# Antibody Fv designs against a BrnT family toxin

The target, a BrnT family toxin from Hyphomicrobiales (possibly a single domain of it): MEFEWDEAKRAEIYAKRGVDLLEAALIFENDVLEKEDTREHYGENRIIALGMVDGEVYIVVYTKRGGIYRLITAWKGGRRDREKYEKRKP

The starting Fv: VH: QITLKESGPTLVKPTQTLTLTCSFSGFTLDFSGMSVGWIRQPPGKALEWLALITSSDKKLHTTSLKTRLTISKDTSKNQVVLTMTNMDPVDTATYYCARFLHFKLQGLAFFQIWGQGTTVTVSS VL: ELVLTQPPSVSAAPGQKVTISCSGSSSKVARLSISWYQQLPGTAPKLLIYDNSYRASGIPDRFSGSKSGTSATLGITGLQTGDEADYYCGTYDPSSKEFVFGGGTELTVL

In silico complex, binder last:
């Protein structure tokens, strides 16, 4: 799978939240919990992914464009997100 | 936890072929932007990149050693293998494998996580 | 052939700030992504900074990176004796399809 993002948005998110979209993209190396945003079907479909990288929980919003995941935004998850991820499976 | 570990002989004779194995855990080569590369460091000298192999089996080699280097992978074993022919005492170095991330569309590339290294001495 | 040049050594006292430069031999470096690696004595290198200014996971914010023109800079504030190490810059050159490291800089904390 390949990733893309808007560099200005990436820099904004990093400055505002201390989160790099590149690092957040690495959640897709492991199991993720996904949810489609069905309330937003005018234009592109957005997917909300909950996953983990190096012990940190991230939420990543993305859309698929062919074989490319376009990352829209990301943030670090809180305690409830971690609990949800840790109970996900198997 | 992502880890990489180098293994192979620690002593080889001049002209012999060196074979090093990188065994890694905590990831597989599934991302198209993910690679494993090899870097060496002679005693007291700078790091020198040698080769890398991508998840799609694309292979890159440093130009000066291209005819001596072969890199391959075994995805079922999470291993990458480097072979270097015609070893010489000047090839004495610590050899590292490392995870290489390359986001081609963004022009980003770097060695993210490194093995501990294995020291190879080439001596008659 | 792209060359990255670093000063061979730098030194500063505990608590001070130091900068380490990485100068490219070609103007293309202005458009390339620079990474920085720390190698503590007797250990493997560790990623500090990628894409000029982004810190790797777990790296404290007293390590910083920047790039201006063909020169990149690693900054370290609040120096500690545990920061004594060799520091390397590196970049991937897509035109040659090679990864290039700088010659390394030995940091001594006095």
């Amino acid at each position: 799978m390949e990733f893309e993002w808007d560099e200005a948005k990436r820099a904004e998110i990093y400055a505002k939240r201390g989160v790099d979209l590149l690092e957040a993209a690495l959640i897709f190396e492991n199991d993720v919990l996904e949810k489609e945003d069905t309330r937003e079907h005018y234009g592109e479909n957005r997917i909300i992914a909950l996953g983990m990288v190096d012990g940190e929980v991230y939420i990543v919003v993305y859309t698929k464009r062919g074989g490319i995941y376009r990352l829209i935004t990301a943030w670090k998850g809180g305690r409830r997100d971690r609990e949800k991820y840790e109970k996900r499976k198997p | 936890q992502i880890t990489l570990k180098e293994s192979g002989p620690t002593l080889v004779k001049p002209t012999q072929t060196l074979t090093l194995t990188c065994s890694f855990s905590g990831f597989t080569l599934d991302f198209s932007g993910m690679s494993v590369g090899w870097i060496r460091q002679p005693p007291g000298k700078a790091l020198e990149w040698l080769a890398l192999i991508t998840s799609s089996d694309k292979k890159l080699h440093t130009t000066s050693l291209k005819t001596r280097l072969t890199i391959s992978k075994d995805t079922s074993k999470n291993q990458v293998v480097l072979t270097m022919t015609n070893m010489d005492p000047v090839d004495t170095a610590t050899y590292y494998c490392a995870r290489f991330l390359h986001f081609k569309l963004q022009g980003l590339a770097f060695f993210q996580i490194w093995g501990q290294g294995t020291t190879v001495t080439v001596s008659s | 052939e792209l060359v990255l040049t670093q000063p061979p050594s730098v030194s500063a006292a505990p608590g001070q700030k130091v900068t380490i430069s990485c100068s490219g031999s070609s103007s293309k470096v202005a458009r390339l992504s620079i990474s920085w690696y720390q190698q503590l004595p007797g250990t493997a290198p560790k990623l500090l900074i990628y894409d000029n200014s982004y810190r790797a996971s777990g790296i404290p914010d007293r390590f910083s990176g920047s790039k201006s023109g063909t020169s990149a800079t690693l900054g370290i504030t609040g120096l500690q004796t545990g920061d004594e190490a060799d520091y390397y810059c590196g970049t991937y050159d897509p035109s040659s399809k090679e990864f290039v490291f700088g010659g390394g800089t030995e940091l001594t904390v006095l």

Residues are numbered sequentially along each chain, without an antibody numbering scheme. All structures and binding effects here are computed, and only experiments could confirm them.

The site combines hydrophobic target residues (Met1, Phe3, Trp5, Leu22, Leu26, Phe28) with polar and charged ones. Heavy CDR-H1 and CDR-H3 cover the hydrophobic surface and reach target Glu29. The light chain, in and beside CDR-L2, meets target Arg10, Tyr14 and Asp20. Each design is compared with the current lead, initially the starting Fv.

## Around the target's N-terminus and Tyr14

Heavy S32M replaces a CDR-H1 serine that grazes target Met1 and Glu2. The replacement is predicted to be neutral and is not kept. The methionine rests against target Met1, but contact with a potentially mobile chain end may be worth little.

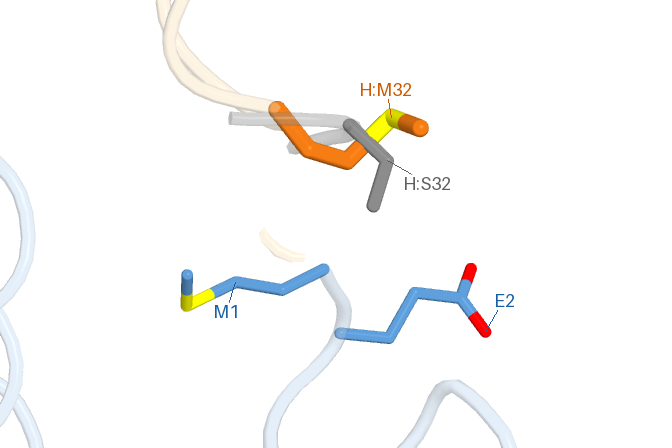
Heavy S32M beside target Met1 and Glu2, with the old side chain gray, the new one orange and target residues blue. Dashes in these pictures mark polar contacts in a single prediction; the description keeps to bonds found in a majority of the models.

In CDR-H3, heavy L105M changes a leucine in faint contact with target Glu2, Phe3 and Ile68. Computed binding holds level, and leucine stays. Methionine only skims target Glu2, Phe3 and Glu4, apparently trading one loose fit for another.

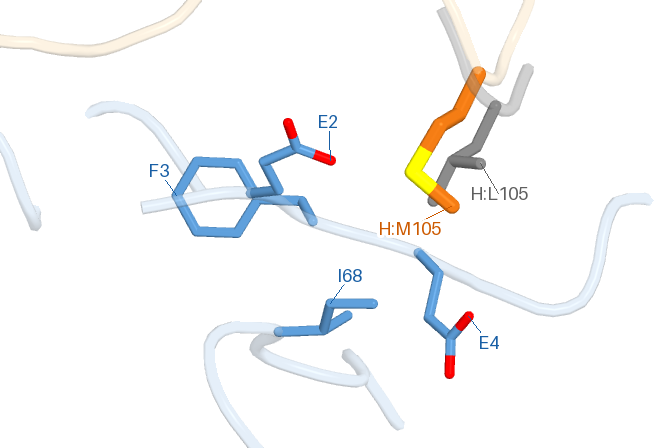
Heavy L105M with target Glu2, Phe3, Glu4 and Ile68.

Light S53I puts isoleucine in place of a CDR-L2 serine that just reaches target Tyr14. Predicted affinity is about the same, so the current lead stands. Isoleucine engages Tyr14 no more closely, and its added hydrophobic surface probably goes unused.

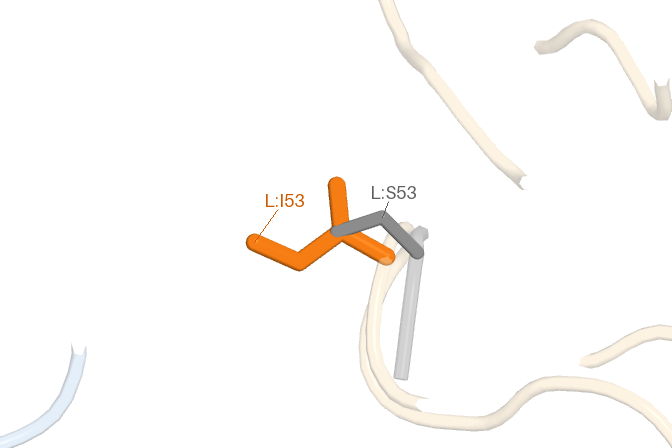
Light S53I, with no target residue near enough to draw.

Heavy S32G removes the serine side chain at the fringe of target Met1 and Glu2. This design is predicted to be neutral and is set aside. Glycine retains a marginal contact with Met1, suggesting that the serine hydroxyl contributes little.

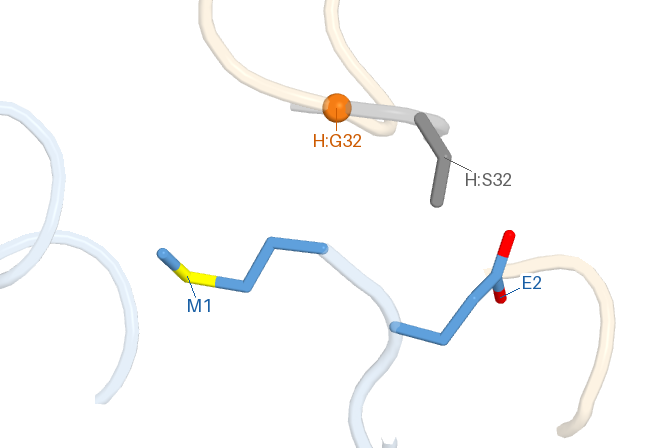
Heavy S32G next to target Met1 and Glu2.

Light Y54F takes the hydroxyl off a CDR-L2 tyrosine lying against target Arg10, Tyr14 and Asp20. Computed binding goes down, and tyrosine is retained. Phenylalanine meets the same residues, and heavy Leu105 even gains packing against target Ile68, so the contacts do not explain the loss. The hydroxyl may suit these polar surroundings better than a bare ring does.

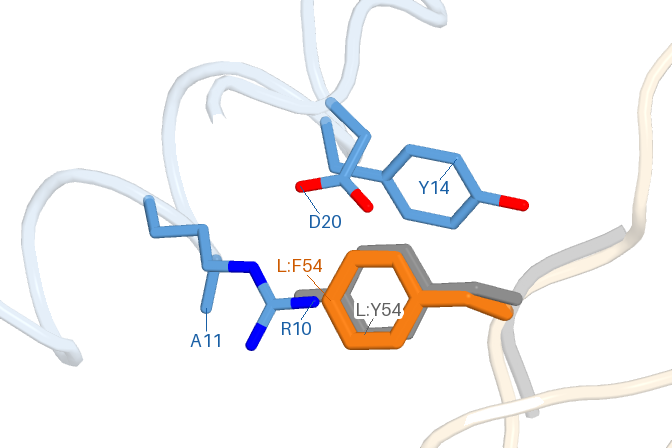
Light Y54F among target Arg10, Ala11, Tyr14 and Asp20.

Light Y54E exchanges the same ring, with its contacts to target Arg10, Tyr14 and Asp20, for an acidic side chain. Predicted affinity is much lower, and the design is dropped. The complex cannot be modelled reliably, leaving the new contacts unknown. Lost aromatic packing and repulsion from Asp20 are plausible causes.

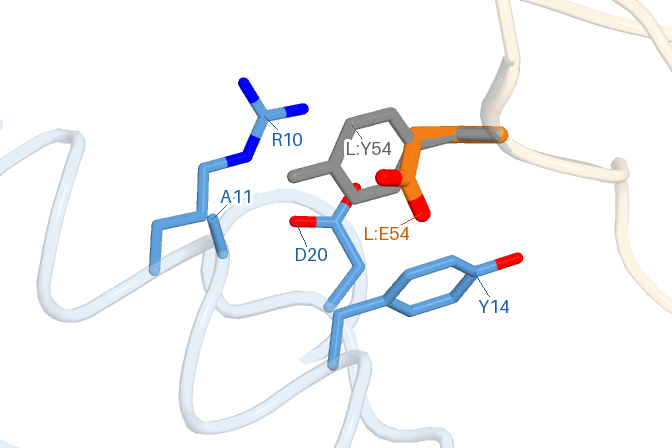
Light Y54E laid onto the current lead's pose, with target Arg10, Ala11, Tyr14 and Asp20.

Heavy S32R introduces a long, positive side chain where serine brushes target Met1 and Glu2. Computed binding is essentially unchanged, and serine remains. Arginine packs against both residues, yet it fares like methionine and glycine, which suggests a tolerant position on the rim.

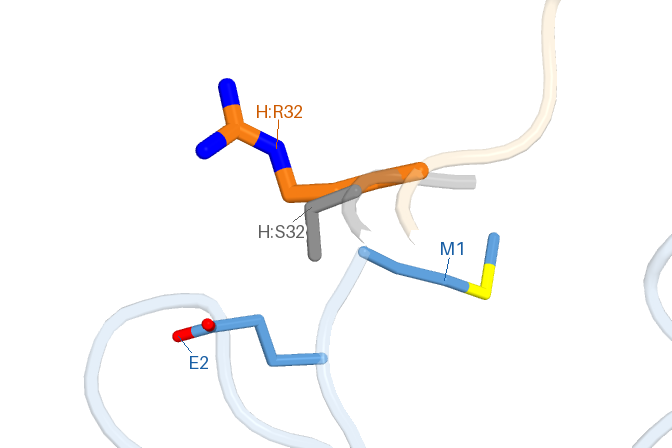
Heavy S32R alongside target Met1 and Glu2.

## The heavy chain over Leu22, Leu26 and Glu29

Heavy F110T replaces a CDR-H3 phenylalanine that sits against Leu22 on a target helix. The change is predicted to be deleterious and is not adopted. Threonine makes no lasting contact with the target, probably because it is too short to cover the leucine.

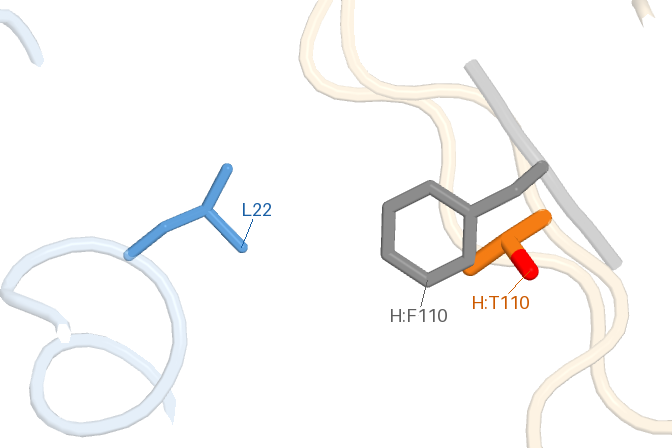
Heavy F110T with target Leu22.

Heavy R99Y substitutes tyrosine for the CDR-H3 arginine that forms a salt bridge with target Glu29. Computed binding falls sharply, so arginine stays. No dependable binding arrangement emerges for this design. An uncharged ring cannot supply the ion pair, which likely accounts for the loss.

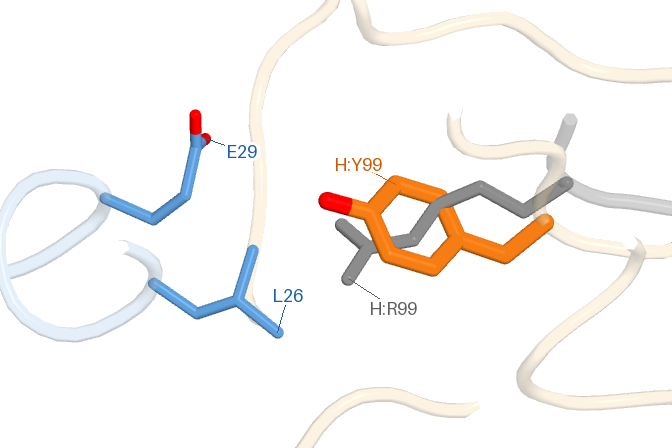
Heavy R99Y near target Leu26 and Glu29.

Heavy M34V shortens a CDR-H1 side chain that packs against target Glu29. Predicted affinity is higher, and this design becomes the current lead. Valine hardly reaches Glu29, while heavy Phe103 gains contact with target Leu26. A compact residue here may let the neighboring loops settle more comfortably on the target.

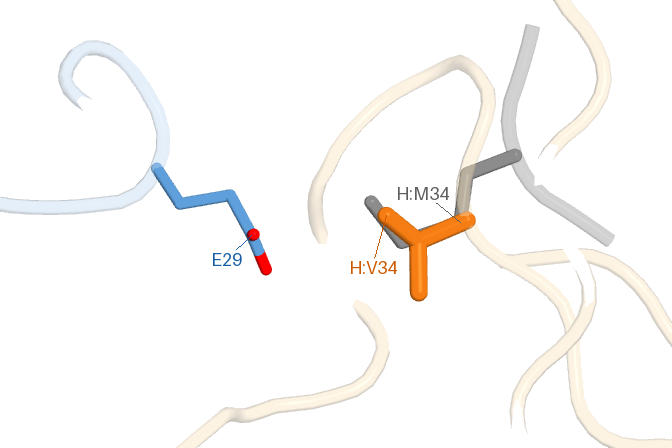
Heavy M34V beside target Glu29.

Heavy V34H replaces that valine, only loosely touching target Glu29, with histidine. The replacement is predicted to be strongly deleterious, and valine is kept. Histidine packs against Glu29 and hydrogen-bonds to it, but heavy Phe103 loses its packing with target Trp5 and Leu26. The rigid ring may crowd CDR-H3 out of place, costing more than the new bond returns.

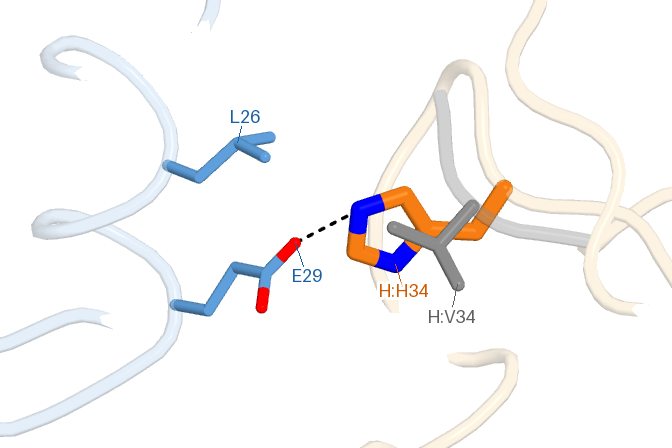
Heavy V34H with target Leu26 and Glu29.

## Around the target's aromatic residues

Heavy Q106R alters a CDR-H3 glutamine that, in the current lead, lies against target Trp5 and hydrogen-bonds to the backbone of target Phe3. Computed binding goes down, so glutamine remains. Arginine keeps the Trp5 contact and forms a salt bridge with target Glu7, but the backbone bond disappears. Heavy Phe103 and Phe110 also lose their packing with target Leu26 and Leu22, respectively. The ion pair seems insufficient to pay for the altered fit.

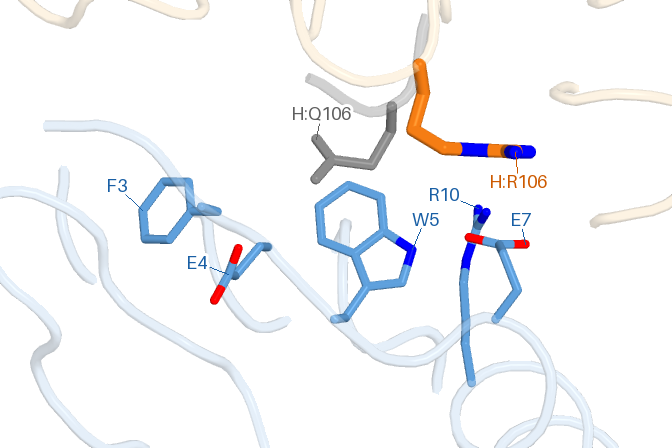
Heavy Q106R with target Phe3, Glu4, Trp5, Glu7 and Arg10.

Light Y54D places aspartate where tyrosine contacts target Arg10, Tyr14 and Asp20. Predicted affinity drops steeply, and the current lead is unchanged. As with glutamate, the modelled complex is too uncertain to read. Both acids fare far worse than tyrosine while phenylalanine costs less, suggesting that the ring matters and that negative charge is unwelcome beside Asp20.

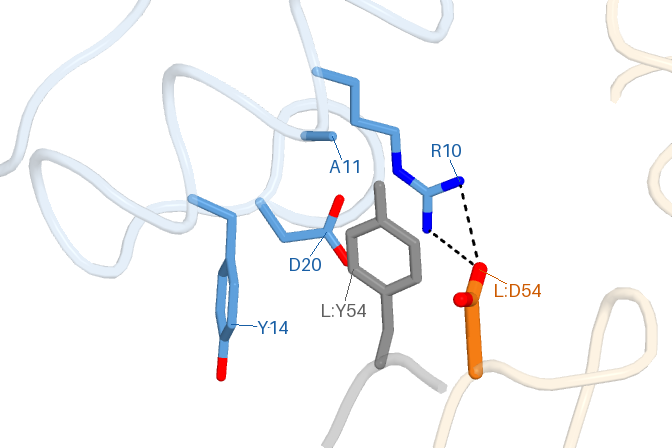
Light Y54D superimposed on the current lead's pose, with target Arg10, Ala11, Tyr14 and Asp20.

Heavy F31R replaces the CDR-H1 phenylalanine nestled among target Met1, Phe3, Phe28 and Glu29. Computed binding is far weaker, and the design is discarded. Arginine packs against Phe28 and Glu29 and hydrogen-bonds to their backbone, but gives up Met1 and Phe3. Heavy Phe103 also loses target Leu26. The polar bonds probably cannot replace a ring buried in a hydrophobic patch.

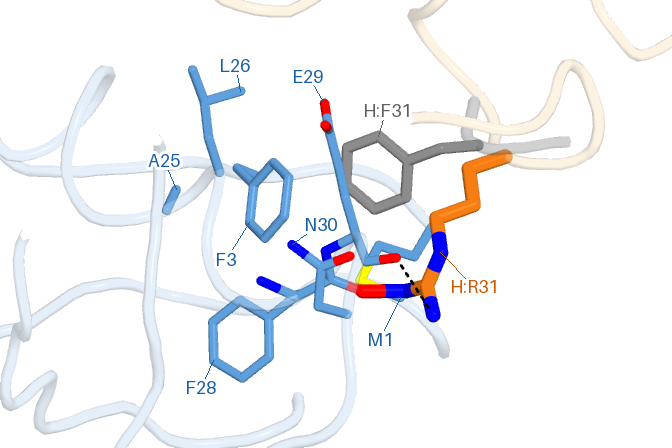
Heavy F31R amid target residues including Met1, Phe3, Leu26, Phe28 and Glu29.

## Within and behind the heavy-chain loops

Heavy Q112L puts leucine at a CDR-H3 position where glutamine grazes target Leu26. Predicted affinity is much lower, so glutamine stays. Leucine remains just as peripheral. Heavy Ser32 gains packing with target Met1, while heavy Phe103 comes away from target Trp5 and Leu26. The effect looks indirect, perhaps because glutamine helps hold the loop's shape.

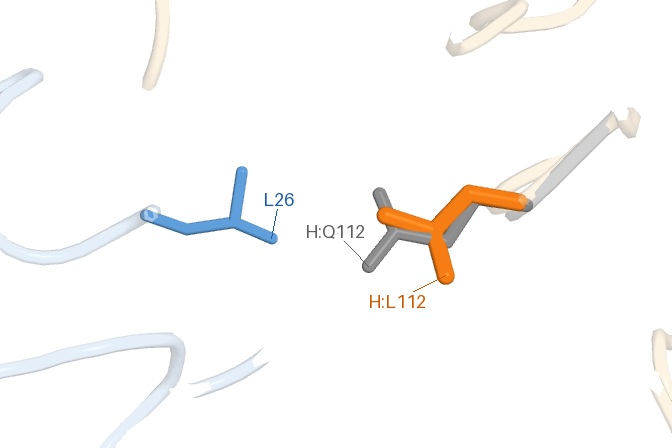
Heavy Q112L near target Leu26.

Heavy S35G removes a CDR-H1 side chain that has no persistent contact with the target. The replacement is predicted to be beneficial and joins M34V in the current lead. Glycine makes no stable contact either. Heavy Leu105 gains packing with target Ile68, while heavy Phe103 loses target Leu26 and heavy Phe110 loses target Leu22. These shifts do not explain the gain, though extra room or backbone freedom might.

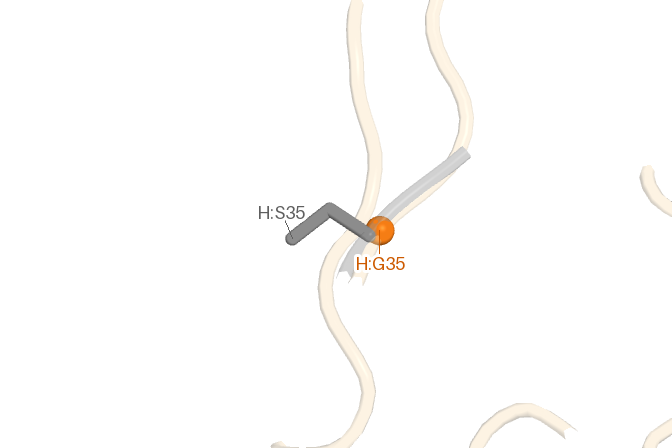
Heavy S35G, with no target residue close enough to show.

Heavy L108I moves the branch point of a CDR-H3 side chain resting on target Leu22. Computed binding goes up, and the replacement is carried forward. Isoleucine still contacts Leu22, and heavy Phe110 regains its packing there. The different shape may let both side chains share the leucine's surface.

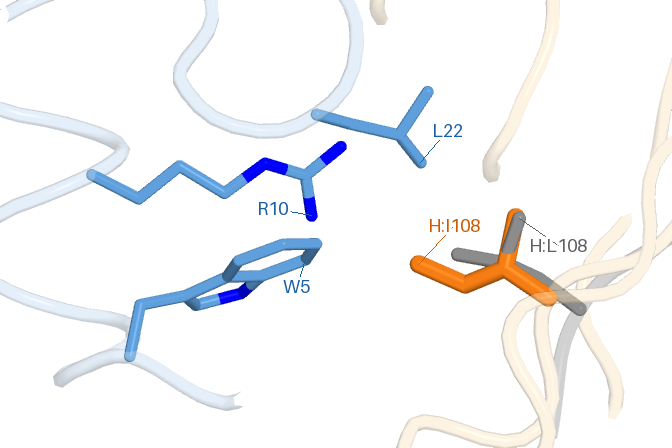
Heavy L108I with target Trp5, Arg10 and Leu22.

## The whole interface

The best design carries heavy M34V, S35G and L108I, with the light chain unchanged. Its predicted affinity is much higher than that of the starting Fv, and its interface is modelled with confidence.

Its sequence: VH: QITLKESGPTLVKPTQTLTLTCSFSGFTLDFSGVGVGWIRQPPGKALEWLALITSSDKKLHTTSLKTRLTISKDTSKNQVVLTMTNMDPVDTATYYCARFLHFKLQGIAFFQIWGQGTTVTVSS VL: ELVLTQPPSVSAAPGQKVTISCSGSSSKVARLSISWYQQLPGTAPKLLIYDNSYRASGIPDRFSGSKSGTSATLGITGLQTGDEADYYCGTYDPSSKEFVFGGGTELTVL

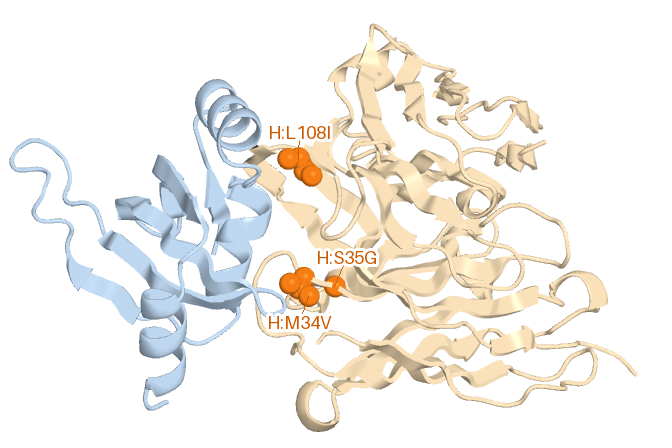
The final complex, with the target pale blue, the binder pale orange and side chains that differ from the start shown as orange spheres.

The predictions favor hydrophobic coverage by the heavy chain: an aromatic ring at position 31 against target Met1, Phe3 and Phe28, and heavy Ile108 and Phe110 together on target Leu22. Heavy Leu101 covers target Leu26, and heavy Phe103 spans target Phe3, Trp5 and Leu22, although neither position is varied here. Among polar contacts, the predictions favor heavy Arg99 paired with target Glu29 and heavy Gln106 bonded to the backbone of target Phe3.

On the light chain, tyrosine is preferred at position 54, against target Arg10, Tyr14 and Asp20. Light Tyr50, Asp51 and Arg55 add untested polar links to the same patch. Behind the contact surface, the predictions favor compact heavy Val34 and Gly35 and the retention of heavy Gln112, whereas heavy 32, heavy 105 and light 53 are indifferent to the replacements tried.

The computed results argue against acids at light 54, histidine at heavy 34, a short polar residue at heavy 110 and loss of the charge at heavy 99. They also disfavor any of the tested hydrogen bonds or salt bridges that come at the expense of existing hydrophobic packing.